Scientist: The target is a bacterial YchJ-like middle NTF2-like domain-containing protein: MTKEKLCPCGSKLKYDNCCQIFIDRIKLPKTPEQLMRSRYTAYSMANIDYIQETMCGDALQDFDALDARNWAQSVKWLKLEVVRSNMSTEYTGIVEFIAYYRYHNKKHRLHEVSQFELIDQRWYYTGQLNL

The starting design is an 88-residue minibinder: NRELRRAKRAMRRFMRRVGERVGELLELASDPNIQHLASQIQRKIEDFSEAQKSMDNLEDFLEEADKVRKSLQRMLRRVESRVEEALQ

Structure prediction before any mutation:
């Protein structure tokens, strides 16, 4: 069960040297992209506590943890492609990504631009932007 | 309380319109993510419809209803955006 497994986020790094350090709270993500990749990986493991703890603002107000756990357990995440990641200001950033998943034996894709904010030296997911 | 009853009726009308709009959007596109987002809206409508039955204070009702209205509007915009993307 092994620490040699590659990280689900597609970074090509081993999990224990990539998203695990953030999910296990050994270190905090230093960029929106690091946070986004760790949230993708946490979703793939149905680790909803990490998802909730890394949200703030309207996104957190709208979040339903029980529903999110049920959804995460019904989906198999196949691949993550990070299209771009940009800092809008010192305290805000975005990550554009395409995630591929299987649901009831069919493949689908999700294309999203996620917004992030740096608050008290921690990055949080704050919502999505329209493309 | 007449004001409270009026406020509750207005909120129920708003939530009904949101539910109808979600139904229309699902007719246009309904991949699993869109269906999931739609079900979140439906659950929030159901939860607040039940919760408001026991709310007896006008100011408390108006404050909570405002939060729920804004949340439903944000969630509806997300569904609209995903449907638009799916139709491209």

How does it sit?

Colleague: All structures and outcomes here are computed, not measured. The binder's second helix lies against target Asp64, Asp67, Trp71, Tyr101, Tyr103 and His108. Its third runs from target Asp58 and Asp62 across Leu110, Glu112 and Gln128 to Leu131.

Scientist: The first swap is R74E, in helix 3. Binder Arg74 forms salt bridges with target Asp58 and Asp62. Is the result a worse binder?

Colleague: Yes, it is predicted to bind far worse, with no reliable pose. A negative charge probably repels both aspartates.

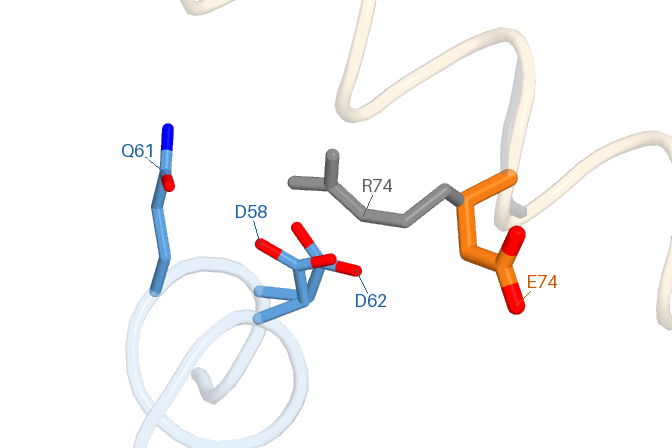
R74E overlaid on the earlier pose near target Asp58 and Asp62, with the old side chain gray, the new orange and target residues blue. The close-ups each come from a single predicted structure, whose polar contacts are dashed; the discussion ignores those that don't recur across predictions.

Scientist: R82F replaces a helix 3 arginine that touches target Leu110, pairs with Glu112 and hydrogen-bonds to Gln128. How does the favourability of binding change?

Colleague: It drops sharply in the prediction, and the placement becomes uncertain. A phenyl ring presumably cannot replace those polar contacts.

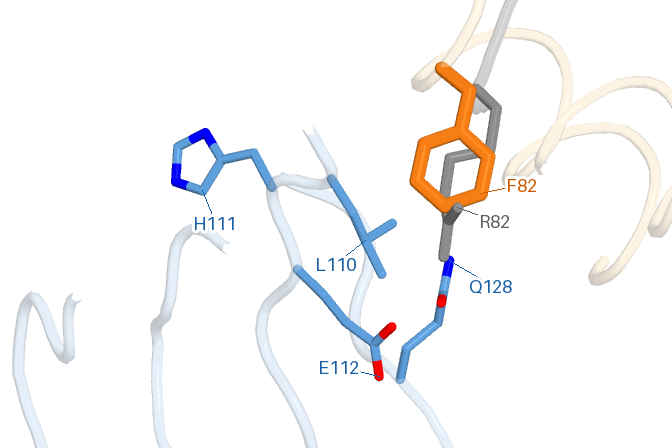
R82F beside target Leu110, Glu112 and Gln128.

Scientist: Take Q40M/R43E/E85D. Binder Gln40 hydrogen-bonds to target Asp67, Arg43 bridges target Asp64 and Asp67, and Glu85 rests on target His111 and Leu131. Is this beneficial?

Colleague: No, it is modelled as very detrimental, with no dependable complex. Reversing the charge at 43 is a plausible cause, but this round cannot separate the swaps.

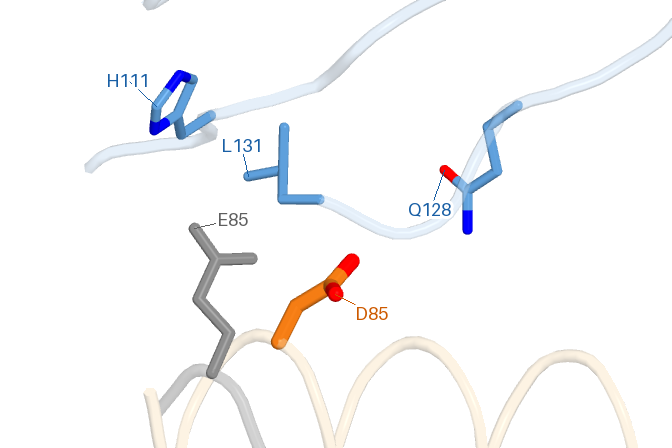
E85D beside target His111 and Leu131.

Scientist: S71D replaces a helix 3 serine hydrogen-bonded to target Asp62. What happens to complex formation?

Colleague: It is predicted to be strongly disfavoured, and no clear pose emerges. Two carboxylates would probably face each other.

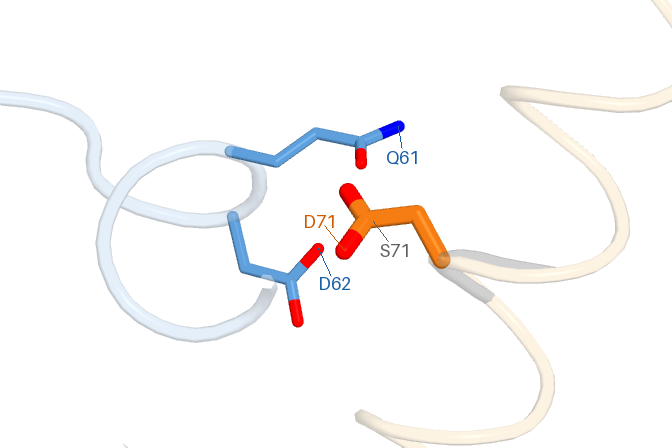
S71D overlaid on the earlier pose near target Gln61 and Asp62.

Scientist: In helix 2, binder His36 hydrogen-bonds to target Asp67 and leans on Trp71. Does H36F raise binding?

Colleague: It doesn't; predicted binding falls steeply, and the docking is uncertain. A larger, nonpolar ring may fit poorly beside the aspartate.

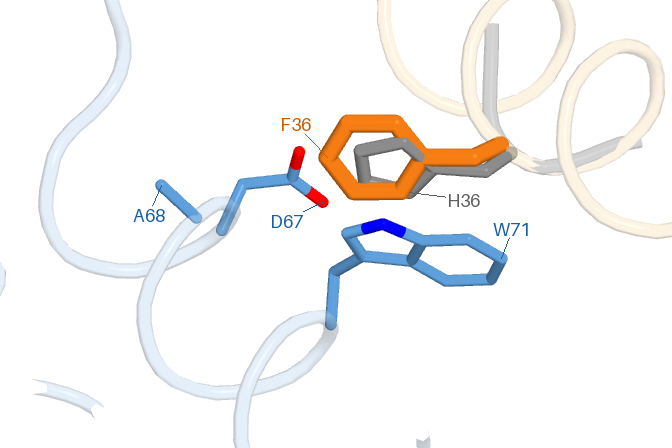
H36F overlaid on the earlier pose near target Asp67 and Trp71.

Scientist: Back to binder Arg82, against target Leu110, Glu112 and Gln128. Tighter or looser after R82Y?

Colleague: Much looser, by prediction, with no settled pose. Tyrosine's hydroxyl apparently cannot stand in for arginine's charge and flexible reach.

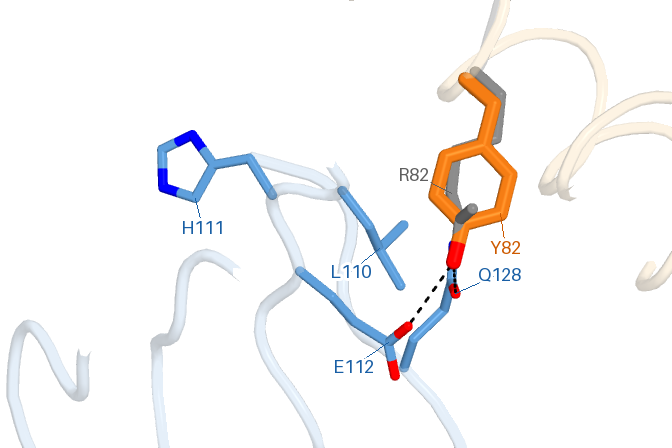
R82Y beside target Leu110, Glu112 and Gln128.

Scientist: N33F changes a helix 2 asparagine that has a backbone hydrogen bond with target Tyr101. Does it bind worse than the start?

Colleague: No, it is predicted to bind better, and becomes the running best. Phe33 keeps that bond and nestles against target Trp71 and Leu110, probably burying hydrophobic surface. Binder Arg82 shifts off target Leu110 to lie against Glu112 and bond to the His111 backbone, while binder Arg78 gains a salt bridge to target Glu112.

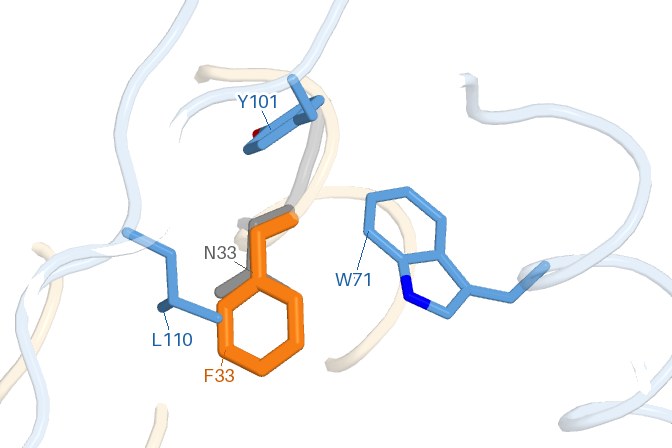
N33F beside target Trp71, Tyr101 and Leu110.

Scientist: On that design, try K67E/R74E/E85Q. Binder Lys67 grazes target Gln61, Arg74 bridges target Asp58 and Asp62, and Glu85 touches target Leu131. How is favourability affected?

Colleague: Computed favourability goes far down, with no trustworthy pose. R74E was damaging alone, so it may be explanation enough.

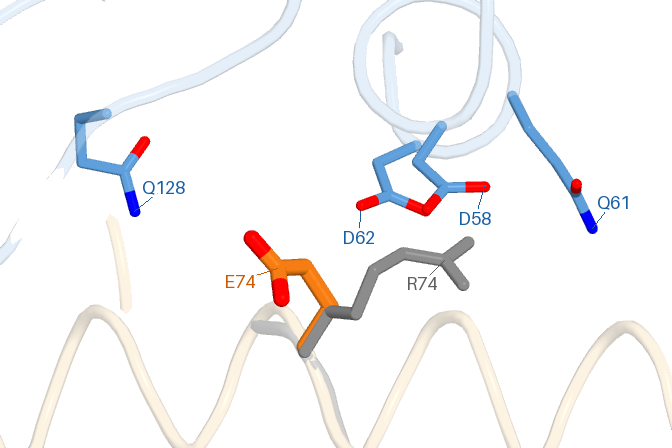
R74E overlaid on the earlier pose near target Asp58, Asp62 and Gln128.

Scientist: H36G removes the binder side chain lying against target Asp67 and Trp71. Does that help engagement?

Colleague: No, it is predicted to hurt greatly, leaving the placement unresolved. Glycine offers no ring for packing and may also loosen the helix.

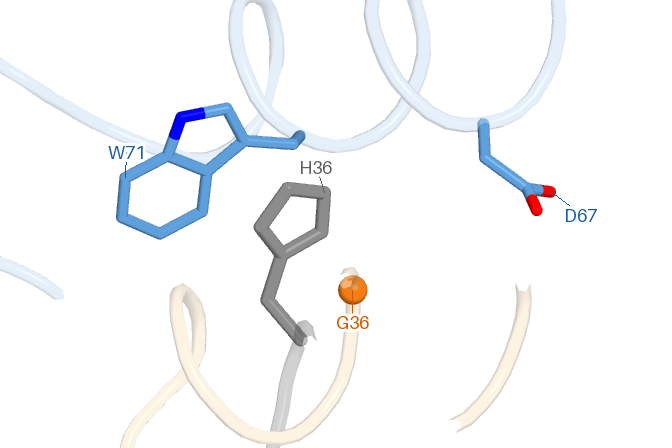
H36G beside target Asp67 and Trp71.

Scientist: R74Q puts a neutral residue where the binder pairs with target Asp58 and Asp62. What is the forecast for the complex?

Colleague: Its formation is predicted to be heavily disfavoured, without a convincing pose. That suggests the positive charge itself matters.

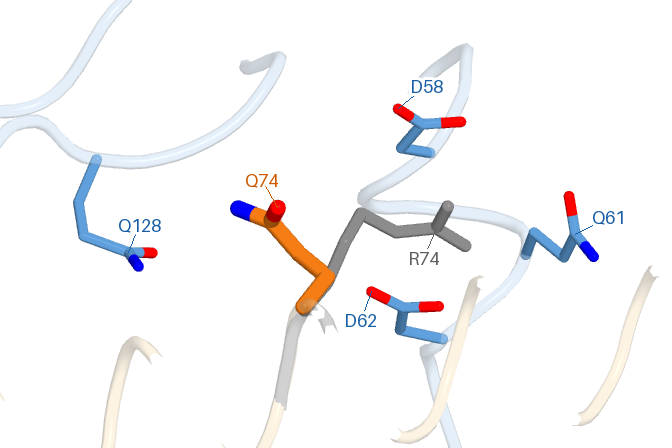
R74Q overlaid on the earlier pose near target Asp58 and Asp62.

Scientist: Binder Ser39, in helix 2, hydrogen-bonds to target Asp67. Say whether S39D raises binding.

Colleague: It doesn't; predicted binding is about flat, so serine stays. Asp39 makes no lasting contact, so the bond seems dispensable.

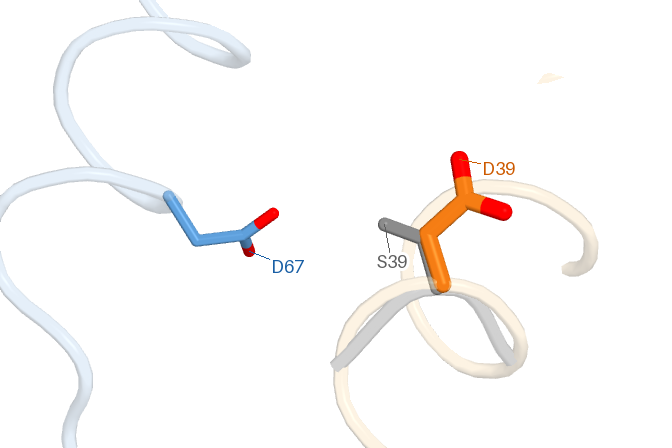
S39D beside target Asp67.

Scientist: Further along helix 2, binder Asp47 has no stable contact with the target. Tighter or looser after D47K?

Colleague: Tighter, as modelled, and it joins N33F in the running best. Lys47 forms a salt bridge with target Asp64, plausibly turning repulsion into attraction. Binder Arg43 also settles against that aspartate, and binder Lys44 bonds to the backbone of target Gln61. Some contacts lapse, including binder Gln40's bond to target Asp67.

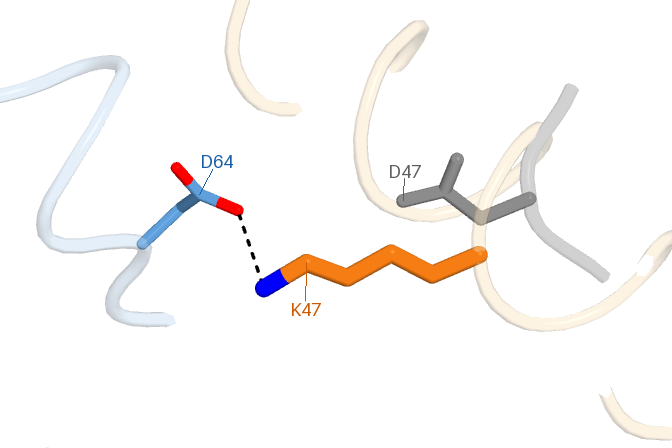
D47K beside target Asp64.

Scientist: Binder Glu85 now only brushes target Leu131. Is E85N worse than the running best?

Colleague: No, it is expected to bind about the same, and is not kept. Asn85 is just as peripheral, and losing binder Lys44's bond to target Gln61 appears to cost little.

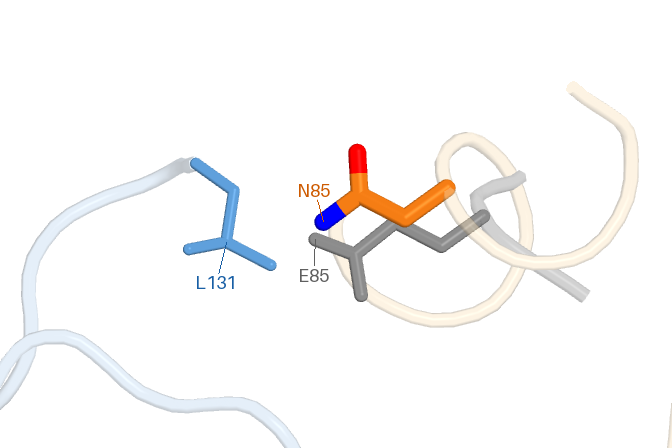
E85N beside target Leu131.

Scientist: M75R replaces a helix 3 methionine resting on target Asp62. What does that do to favourability?

Colleague: Predicted favourability falls a long way. Arg75 still touches that aspartate and bonds to its backbone. Despite gains elsewhere, binder Arg43 loses its salt bridge to target Asp64, and binder Ser39 its bond to target Asp67. Accommodating the arginine may disturb helix 2's grip.

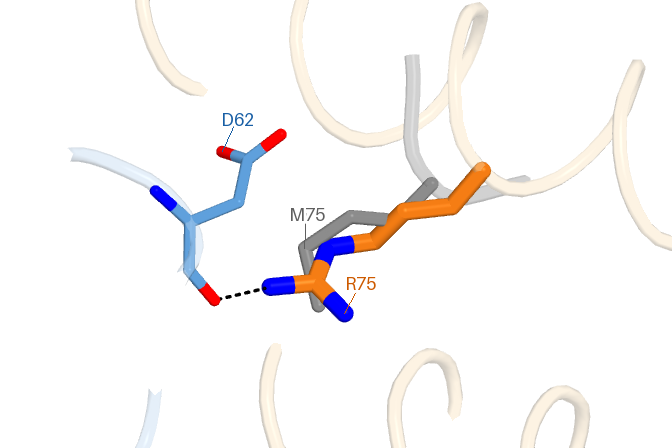
M75R beside target Asp62.

Scientist: R74P again replaces the arginine bridging target Asp58 and Asp62. Can it be called beneficial?

Colleague: No, it is predicted to be highly detrimental, with no credible pose. Proline removes the charge and probably distorts helix 3.

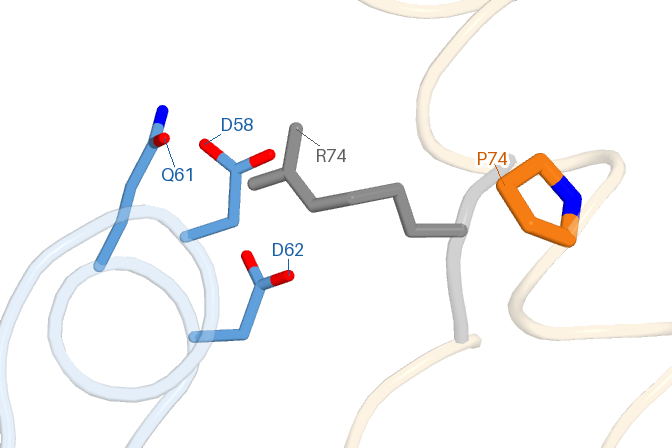
R74P beside target Asp58 and Asp62.

Scientist: Consider Q40T/K47N/E85L. Binder Gln40 skims target Asp62 and Asp67, Lys47 pairs with target Asp64, and Glu85 hardly reaches target Leu131. How does complex formation fare?

Colleague: It is predicted to be favoured, and all three swaps are kept. Thr40 hydrogen-bonds to target Asp67, including through backbone, and Leu85 sits against target Leu131. Either could help, though neither is isolated. Asn47 only grazes target Asp64, so removing the negative charge at 47 may have mattered more than adding a salt bridge.

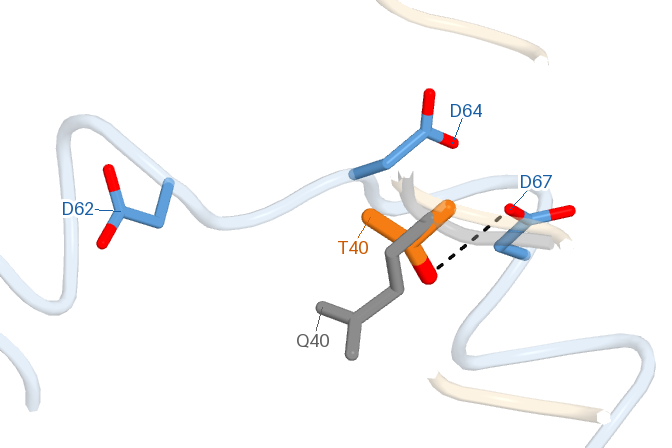
Q40T beside target Asp62, Asp64 and Asp67.

Scientist: Binder His36 now lies against target Asp67 and Trp71 without a hydrogen bond. Does H36I raise binding?

Colleague: It doesn't; it lowers predicted binding greatly. Ile36 keeps only target Trp71, and binder Phe33 loses its backbone bond to target Tyr101. Histidine's compact, polar ring seems to matter more than its earlier hydrogen bond.

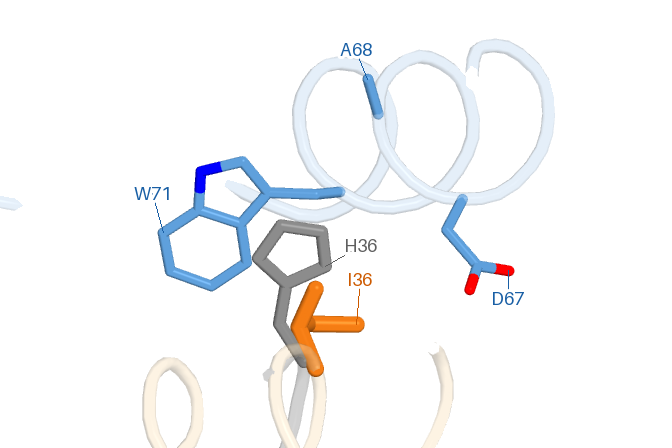
H36I beside target Asp67 and Trp71.

Scientist: Which design is best overall?

Colleague: The one carrying N33F/Q40T/D47N/E85L, predicted to bind far better than the start, with a confidently modelled interface: NRELRRAKRAMRRFMRRVGERVGELLELASDPFIQHLASTIQRKIENFSEAQKSMDNLEDFLEEADKVRKSLQRMLRRVESRVELALQ

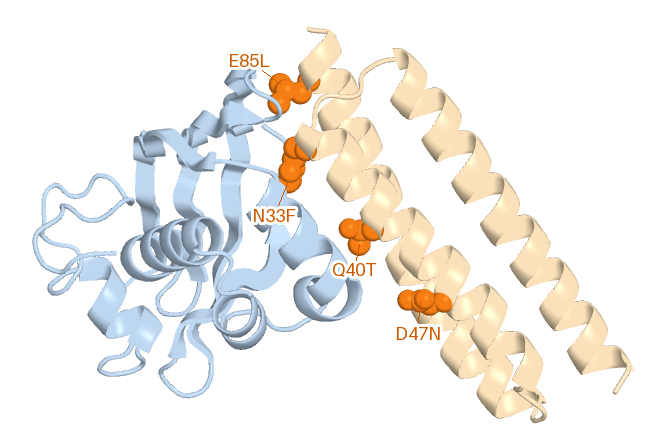
The final complex, with the target pale blue, the binder pale orange and side chains that differ from the start as orange spheres.

Scientist: So what does this target want from a binder?

Colleague: The predictions favour positive and polar groups facing its acidic surface. On the binder, that means arginine at 74 and 82, probably at 43 too, serine at 71 and histidine at 36. They also favour hydrophobic contact from Phe33 to target Trp71 and Leu110. Binder Thr40, Asn47 and Leu85 are supported only as a set.

They disfavour acidic residues at binder positions 47, 71 and 74, aromatics at 82, and glycine at 36 or proline at 74. Added positive charge also has to fit: at 75, methionine is preferred to arginine, even beside an aspartate.